# Reading the interface of a minibinder for a herring ribonuclease H-like protein

The starting design is a 63-residue, two-helix minibinder modelled against a ribonuclease H-like protein from Clupea harengus. All structures and outcomes here are computed predictions and may not reflect real binding.

Target: MLDNAEIFVGTEPIPDGRAVFVDGSSFMRDGERLTGWAAVGDGKVLRAGKLYKGGAQVAELVAVTNALQLALHSNVPVNIFTDSAYAYHSTHTWGPVWKSRNFTTAAGAPIAHKAEIITLSETLTHLTPSKCSVIKITGHSEQTKDALAQESKQLTVTWRFFLRTSHFERQN

Starting design: DEEEEEERAIRFIARLLDLVDRAIRYLRAMGMDPETVRRIARQARRLARRLFEEVERRERRRR

Here is the predicted structure of the unmutated complex.
């Protein structure tokens, strides 16, 4: 029986929380599709991995789940940032509904990515909103072609900025 | 090939750092403690440096 009053993580940033950022995407390597994910924070890569099965949505679920596991073992509150609507809603909205239906669709078939959703749901049960929030950061996703081109340009600007302000200089 | 792998890694890093940048702007706009925002921004700069240094190091070894 679903308990709709039970909330495991918040949606808004906790003051003074650690910042953890998660992302998942697909790669092509030597003709094979590899799906990768990462959780970063504290100035470093905290966890990262590759998946040989599943696409970017699975990677986003795995990334958020790993960040939640990091939050379980953190002595301070953690704010997890994602730009994945799928991972965000799986965490806050669809997860509880799927759990109440034993992870089946309204028609009774198993949900997509059932194993990953189960792991996410089980991880959430050990958290509270005072210890962890999962926050969706929006972008200009409706302008996907322009966003990809601008992301590359933004990276170039950000990279040059970071290098100049950190006194790092590449000797080439 | 090696150029395709480097390009994909750069794209992954670019998307990740763009997310970090957008998150920092969001935190600043919502009024999070300025010292906390500055700390997170310094951490993001350190992360970016590490990621690009690793990509460049791998490229040099393959040449």
């Amino acid at each position: 029986m679903l308990d709709n009053a039970e909330i495991f993580v918040g949606t808004e940033p906790i003051p003074d929380g650690r910042a953890v950022f998660v992302d998942g995407s697909s790669f092509m390597r030597d003709g094979e599709r590899l799906t990768g994910w990462a959780a970063v924070g504290d100035g470093k890569v905290l966890r990262a991995g590759k998946l040989y099965k599943g696409g970017a949505q699975v990677a986003e679920l795995v990334a958020v789940t790993n960040a939640l596991q990091l939050a379980l073992h953190s002595n301070v509150p953690v704010n997890i940032f994602t730009d994945s609507a799928y991972a965000y809603h799986s965490t806050h909205t669809w997860g509880p509904v799927w759990k109440s239906r034993n992870f089946t669709t309204a028609a009774g078939a198993p949900i997509a990515h059932k194993a990953e959703i189960i792991t996410l749901s089980e991880t959430l049960t050990h958290l509270t909103p005072s210890k962890c929030s999962v926050i969706k950061i929006t972008g200009h996703s409706e302008q996907t072609k322009d966003a990809l081109a601008q992301e590359s340009k933004q990276l170039t600007v950000t990279w040059r900025f970071f290098l100049r302000t950190s006194h790092f200089e590449r000797q080439n | 090939d090696e150029e395709e792998e480097e390009e994909r890694a750069i794209r992954f890093i670019a998307r990740l750092l763009d997310l970090v940048d957008r998150a920092i702007r969001y935190l600043r706009a919502m009024g999070m403690d300025p010292e906390t925002v500055r700390r997170i921004a310094r951490q993001a700069r350190r992360l970016a440096r590490r990621l690009f240094e690793e990509v460049e190091r791998r490229e040099r070894r393959r040449r």

Helix 1 of the binder lies across the target's strands, from Arg29 past Asp23 and Phe21 to Ile137. Helix 2 runs back by the target's Asp16 and Gly43 toward Leu155. Each mutant is built on, and compared with, the best design so far, called the incumbent. Replacements always refer to the binder.

## Mutant 1

Problem: Would F12Y+R15M+L27F likely compromise the binder's hold on the target?

Solution: Yes, severely, according to the prediction. The mutant finds no reliable placement and is discarded. In the incumbent, Phe12 covers the target's Asp23–Ser25 stretch, Arg15 forms a salt bridge with target Asp23, and Leu27 meets target Pro13 and Phe81. Losing the charge pair or crowding either nonpolar site could be responsible.

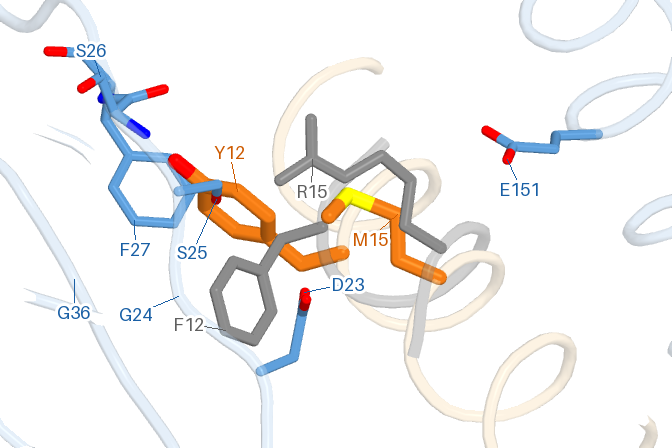
F12Y and R15M, overlaid on the incumbent's pose near target Asp23, Ser25 and Phe27, with old side chains gray, new ones orange and target residues blue. Only one of the repeated predictions is pictured each time, with dashes for its possible hydrogen bonds; the text follows the consensus of the predictions, so the two can differ.

## Mutant 2

Problem: State how F12E+Q43L+R46Y+F52D alters the modelled interaction.

Solution: It is greatly diminished. The binder shifts, and its Glu12 hydrogen-bonds to target Ser25 but sits beside target Asp23, where like charges probably repel. Binder Asp52 loses the phenylalanine's contact with target Leu155. New packing by the binder's Leu43 and Tyr46 around target Gly43 does not rescue the set.

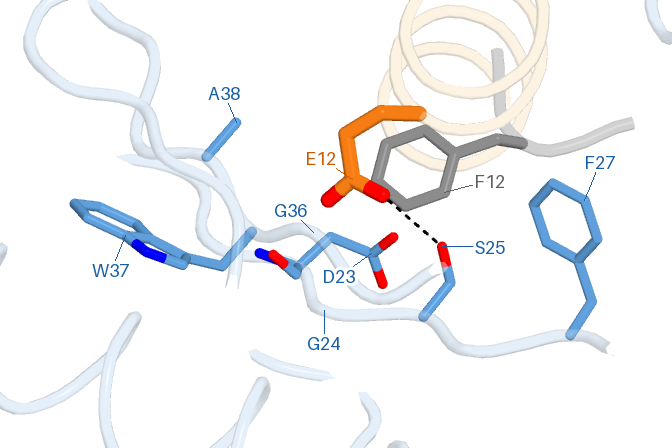
F12E beside target Asp23, Ser25 and Trp37.

## Mutant 3

Problem: In the model, does E7A+F12L+V20M+R58Y tighten or loosen the complex?

Solution: It tightens the complex, and this mutant becomes the incumbent. In an adjusted pose, binder Leu12 rests on target Asp23, Gly24, Gly36 and Trp37, a backbone-rich surface that may suit a smaller side chain. Binder Tyr58 reaches target Leu155, whereas the arginine had no stable partner. Binder Met20 keeps the contact with target Phe21, and position 7 remains free. No single replacement can claim the gain.

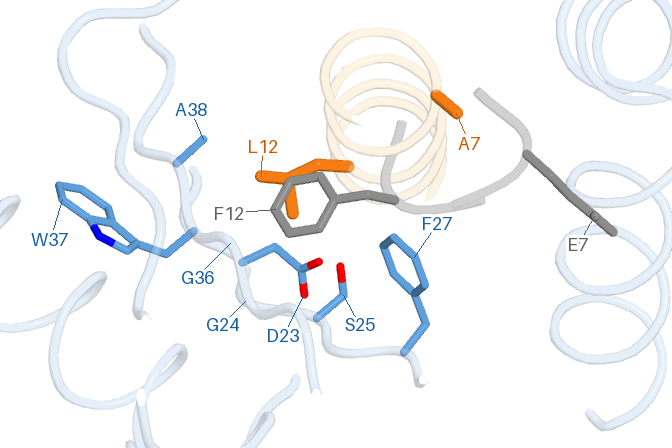
F12L and E7A, with target Asp23, Gly24, Gly36 and Trp37.

## Mutant 4

Problem: Is complex formation predicted to be favoured or disfavoured by E4T+A23V+R46N+E59Y?

Solution: Disfavoured. Binder Val23 adds a contact with target Phe81, but binder Leu27 loses its own, suggesting competition for space. The binder's Asn46 drops the arginine's hydrogen bond to the target Asp42 backbone. Its Thr4 still meets target Leu34, and its Tyr59 only grazes target Leu155 and Thr156.

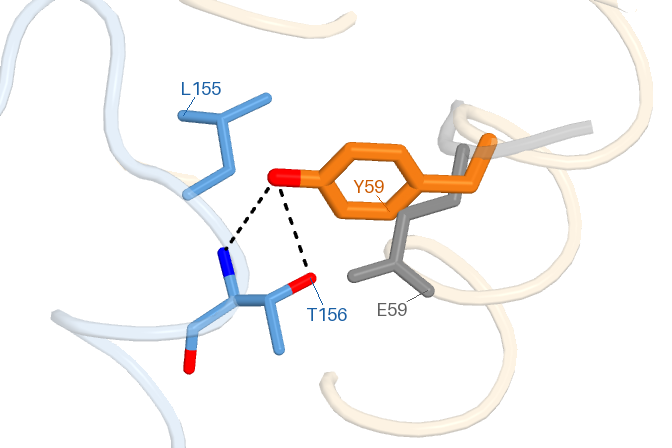
E59Y near target Leu155 and Thr156.

## Mutant 5

Problem: With A23E+R25M+I40T, is predicted binding tightened or loosened?

Solution: Loosened greatly, with no dependable pose. The incumbent's Ala23 sits against target Phe21 and Ile137, a nonpolar spot where a carboxylate is probably costly. The mutant also gives up binder Arg25, which hydrogen-bonds to target His167, and binder Ile40, which covers target Ala19 and Phe21.

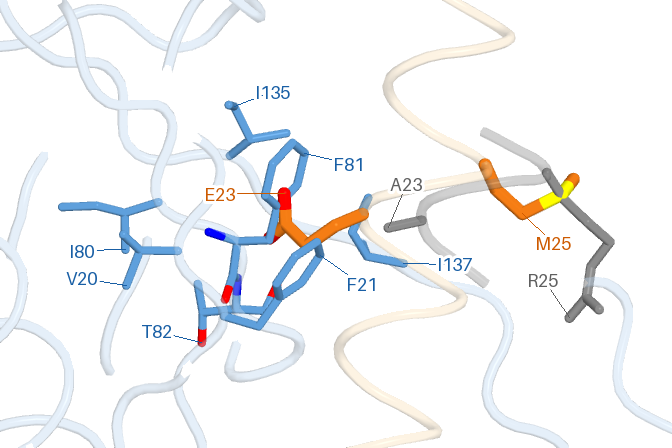
R25M and A23E, overlaid on the incumbent's pose near target Phe21, Phe81 and Ile137.

## Mutant 6

Problem: Would L12F+I40V+L51G likely weaken the binder's grip?

Solution: Yes, the predicted grip is far weaker. Binder Phe12 keeps the leucine's partners and adds target Ser25, so its contacts do not explain the drop. Binder Val40 loses target Ala19, and binder Gly51 loses target Trp159. Less nonpolar cover, plus a glycine that may destabilise helix 2, is a plausible cause.

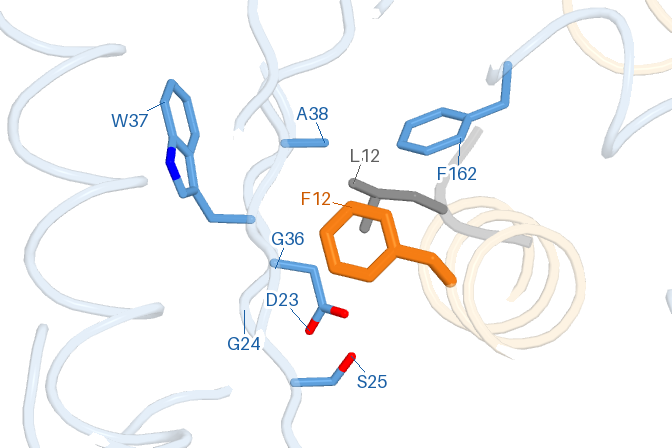
L12F among target Asp23, Ser25, Gly36 and Trp37.

## Mutant 7

Problem: State how L16Y+A23E+Y58S changes the predicted interaction.

Solution: It is sharply diminished, and the model cannot place the binder with confidence. The incumbent's Leu16 nestles among target Phe21, Val22, Asp23 and Val40, where tyrosine may not fit. Serine removes the binder ring that meets target Leu155. A23E again accompanies a lost pose, which makes it suspect, although it is not tested alone.

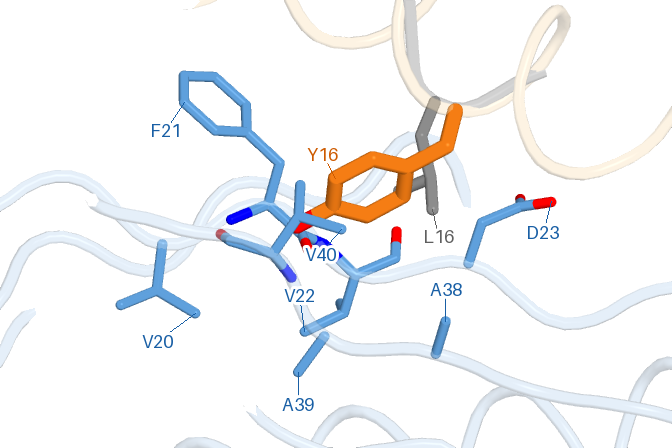
L16Y, overlaid on the incumbent's pose near target Phe21, Asp23 and Val40.

## Mutant 8

Problem: Does D21A+M30R+A44R+V55I tighten or loosen the computed complex?

Solution: Neither; it is about the same, so the incumbent stays. As the pose shifts, binder positions 21 and 44 leave target Phe168, and position 55 leaves target Thr156. Binder Arg30 trades packing on target Pro13 for a salt bridge with target Glu12. Either the lost contacts matter little or the new pair offsets them.

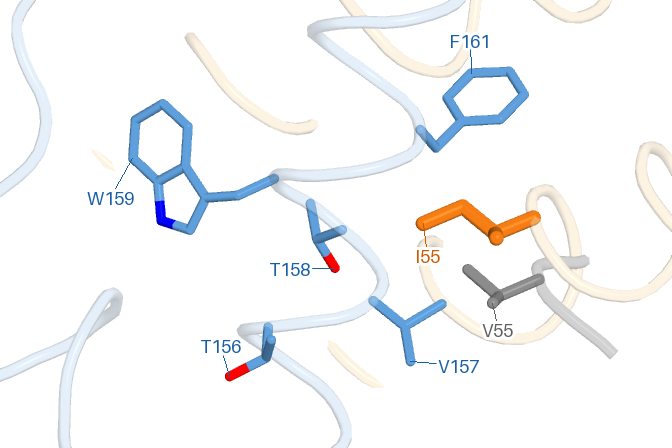
V55I near target Thr156 and Trp159.

## Mutant 9

Problem: Does the model favour or disfavour complex formation with R8I+T36Y+R46E?

Solution: It favours it, and these replacements join the incumbent. Binder Arg8 lay near the similarly charged target Lys50; Ile8 instead packs against that residue, Phe27 and Leu34. Binder Thr36 only brushed target Asp16, whereas Tyr36 lies over Asp16 and Gly17 and hydrogen-bonds to the Gly17 backbone and Asn79. Binder Glu46 still touches target Gly43 but loses a hydrogen bond. Relieved repulsion and the added anchor plausibly both help.

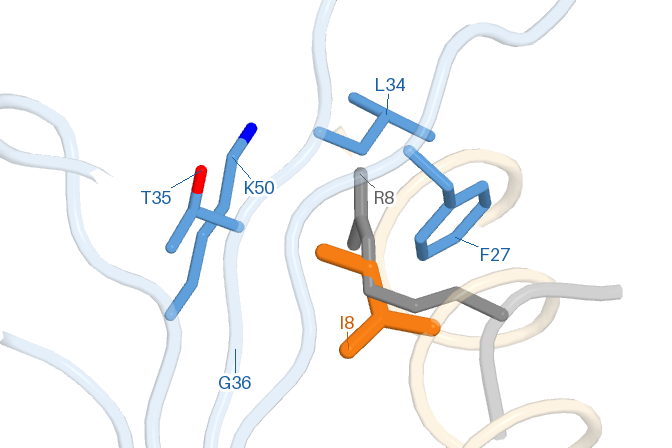
R8I beside target Phe27, Leu34 and Lys50.

## Mutant 10

Problem: With D1S+A9E+R28E, is binding expected to tighten or loosen?

Solution: Seemingly neither, and the incumbent stays. Binder position 1 skims target Lys50 either way, position 9 has no stable partner, and Glu28 loses only glancing contacts with target His167 and Asn172. The pose shifts and binder Arg11 loses its salt bridge to target Asp146, with no evident cost.

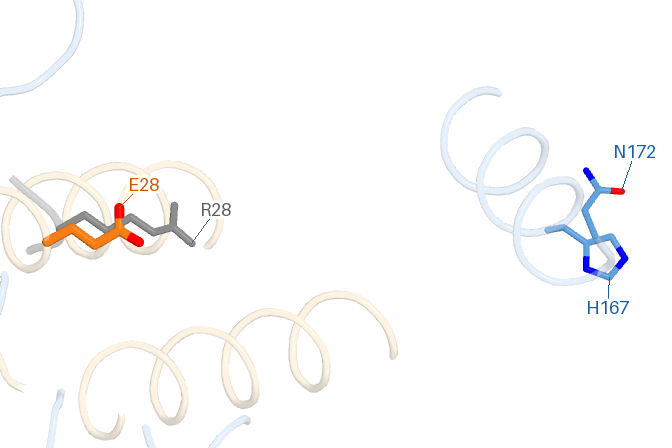
R28E near target His167 and Asn172.

## Mutant 11

Problem: Would D1S+D18G+D21G likely compromise the hold on the target?

Solution: Unlikely; the predicted hold stays about the same, and the incumbent is kept. Binder position 18 loses target His140 and Leu148, position 21 loses target Ser166 through Phe168, and position 1 changes little. Since even glycines are tolerated, these contacts appear dispensable.

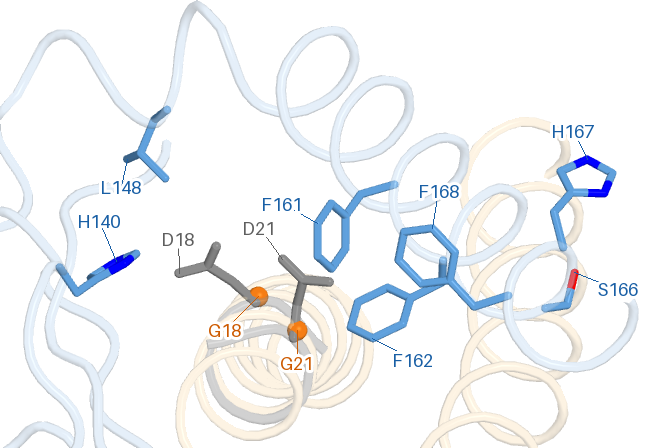
D21G and D18G, with target His140, Leu148, His167 and Phe168.

## Mutant 12

Problem: State how I8N+R11Y+A48V+V55Q affects the computed interaction.

Solution: It is diminished. Binder Asn8 keeps target Phe27 but loses Leu34 and Lys50. Binder Tyr11 touches target Ser25 without the arginine's hydrogen bond, and loses Phe27, Ala149 and Asp146. The binder's Val48 has no stable partner, and its Gln55 leaves target Leu155 and Thr156. Thinner packing at the start of helix 1 is a reasonable suspect.

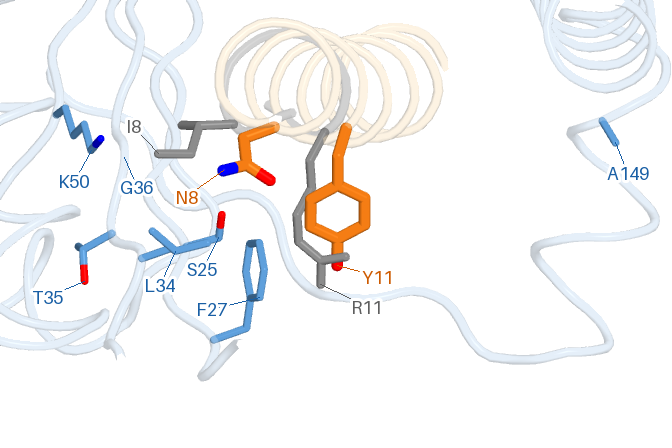
I8N and R11Y, with target Ser25, Phe27, Leu34 and Lys50.

## Mutant 13

Problem: In the model, does I8L+M20W+R45Y tighten or loosen the complex?

Solution: It loosens the complex. Binder Leu8 trades target Leu34 for Thr35 and Gly36, while binder Trp20 spreads from target Phe21 onto Val40 and Gly41. Binder Tyr45 meets target Leu163 in place of a hydrogen bond to the Phe168 backbone. The bulky tryptophan may drive the accompanying shift in pose, but the contacts reveal no clear cause.

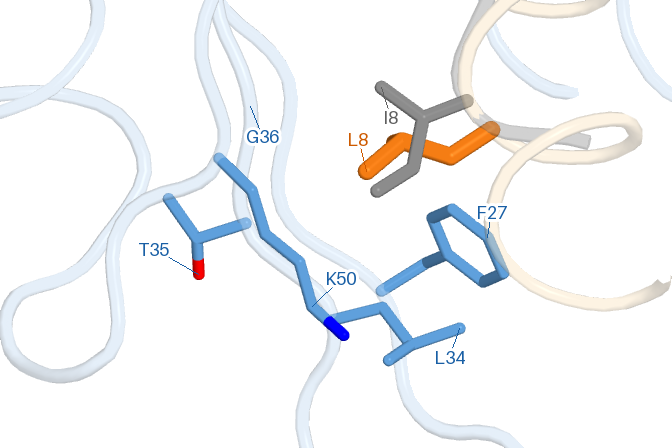
I8L among target Phe27, Leu34, Gly36 and Lys50.

## Mutant 14

Problem: Is predicted complex formation favoured or disfavoured by R22N+M30L+A41Y?

Solution: Neither, so the incumbent stays. Binder Asn22 loses the arginine's salt bridge to target Asp83 and hydrogen bond to the Thr138 backbone, while binder Leu30 keeps target Pro13. In the shifted pose, binder Tyr41 meets target Leu148, Glu151 and Ser152 instead of Phe168, perhaps compensating.

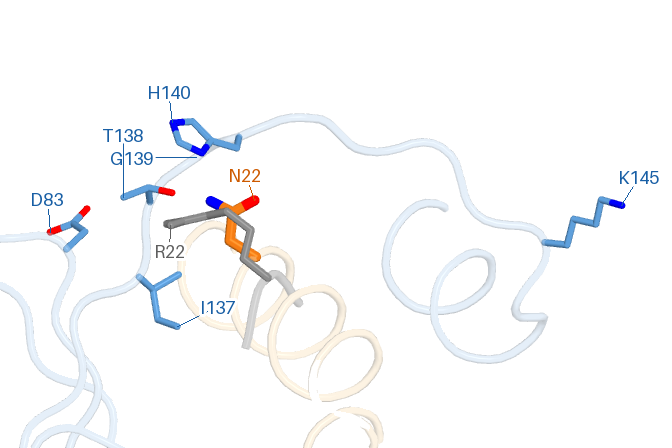
R22N near target Asp83, Thr138 and Gly139.

## Mutant 15

Problem: With R11H+L12I+Q43H+R45F, is modelled binding tightened or loosened?

Solution: Neither, by the look of it, and nothing is carried forward. Binder His11 preserves the hydrogen bond to target Ser25 and the packing on Phe27. Binder Ile12 still covers target Gly36 and Ala38, and binder His43 keeps the glutamine's partners. These conservative exchanges may explain the tolerance, even though binder Phe45 loses the hydrogen bond to target Phe168.

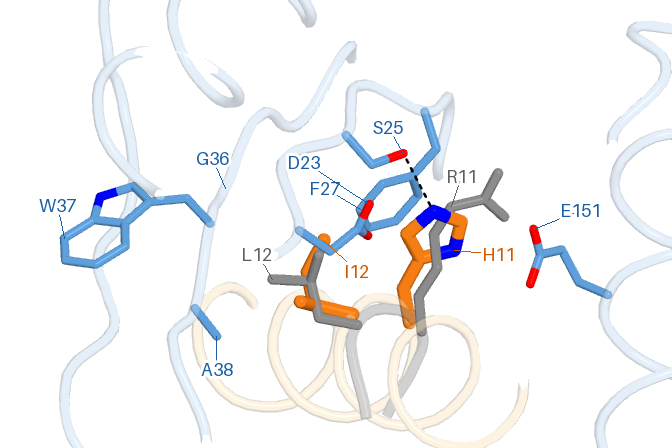
L12I and R11H, with target Ser25, Phe27, Gly36 and Ala38.

## Mutant 16

Problem: Would I8M+L12F+L17V+D18Q likely weaken the hold on the target?

Solution: Yes, the predicted hold weakens. Binder Met8 retains only target Leu34, and binder Phe12 trades target Asp23 for Ser25. The binder's Val17 and Gln18 have no stable partners. As the pose moves, binder Arg11 also leaves target Phe27, so poorer cover of that ring may contribute.

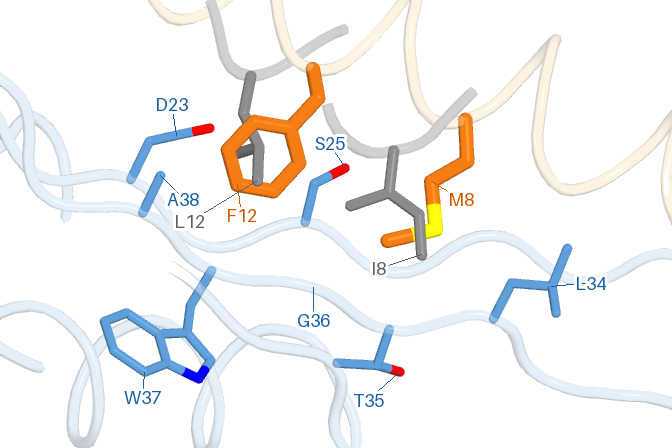
L12F and I8M, with target Ser25, Leu34, Gly36 and Trp37.

## Mutant 17

Problem: State how D18G+R28E+R39E alters the predicted interaction.

Solution: It is essentially unaltered, and the incumbent stays. None of the new residues holds a target contact. Binder position 18 again gives up target His140, and position 39 loses its salt bridge with target Asp16. Such exposed polar contacts probably add little, since water competes for them.

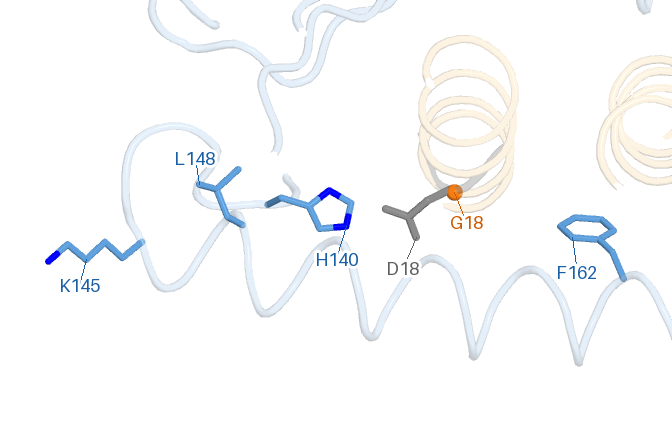
D18G near target His140 and Leu148.

## Mutant 18

Problem: Does R11H+Q43N+E59K+R62M tighten or loosen the modelled complex?

Solution: Neither; it is about level with the incumbent, which is kept. Binder His11 again holds target Ser25 and Phe27 without the Asp146 salt bridge. The binder's Asn43 keeps target Asp42 and Gly43, its Lys59 loses hydrogen bonds to target Thr156, and position 62 stays free. The far end of helix 2 seems forgiving.

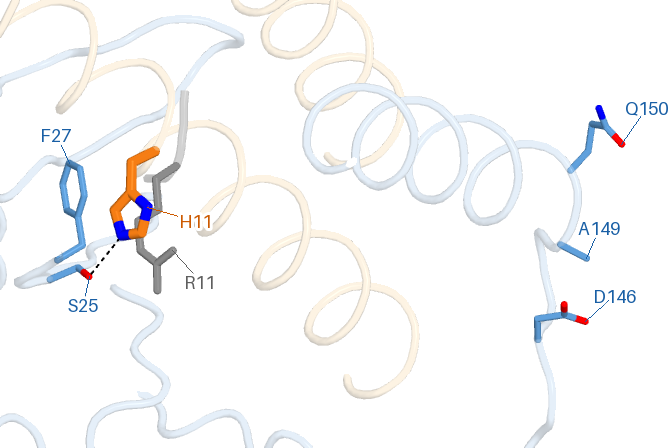
R11H beside target Ser25, Phe27 and Asp146.

## Mutant 19

Problem: Is complex formation expected to be favoured or disfavoured by I13V+R15D+L47F?

Solution: Strongly disfavoured, with no credible pose. The incumbent's Arg15 pairs with target Asp23, Glu142 and Asp146, so an aspartate would face like charges. Other mutants shed the latter two bridges harmlessly, pointing to target Asp23 as the key partner. Changes at binder Ile13, on target Val45, and binder Leu47, on target Val40 and Lys44, may also contribute.

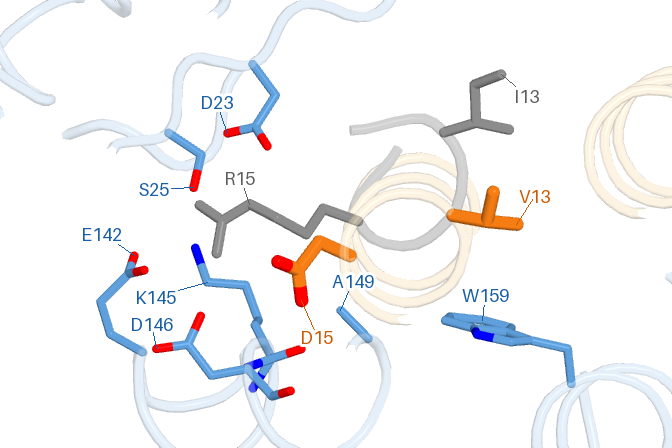
R15D and I13V, overlaid on the incumbent's pose near target Asp23, Glu142 and Asp146.

## The resulting design

The best design is mutant 9, which carries E7A+F12L+V20M+R58Y and R8I+T36Y+R46E. It is predicted to bind better than the starting design, with a confidently modelled interface.

Final design: DEEEEEAIAIRLIARLLDLMDRAIRYLRAMGMDPEYVRRIARQARELARRLFEEVERYERRRR

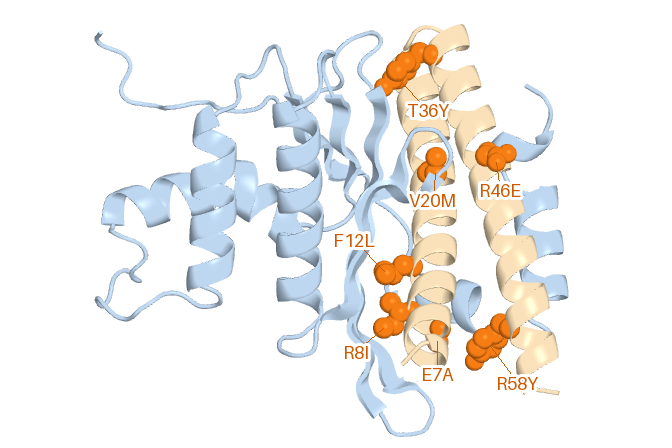
The whole final complex, with the target pale blue, the binder pale orange and side chains that differ from the start as orange spheres.

## What this target wants

The predictions favour a nonpolar stripe along binder helix 1, laid over the target's strands. That means isoleucine at 8 against target Phe27 and Leu34, leucine or isoleucine at 12 over target Gly36 and Ala38, and Leu16, Met20, a small Ala23 and Leu27 around target Phe21 and Phe81. On helix 2, the favoured design has Ile40, Leu47 and Leu51 for packing, and Tyr36 to hydrogen-bond with target Gly17 and Asn79.

Among polar residues, the predictions favour arginine at binder position 15, facing target Asp23, and arginine or histidine at 11, reaching target Ser25 and Phe27. Binder positions 1, 18, 21 and 28 appear tolerant.

The mutants predicted to fare worse warn against acids at binder positions 12, 15 and 23, large rings at 12, 16 and 20, and trimmed side chains at 40 and 51. Because every mutant combines several replacements, these preferences remain inferences.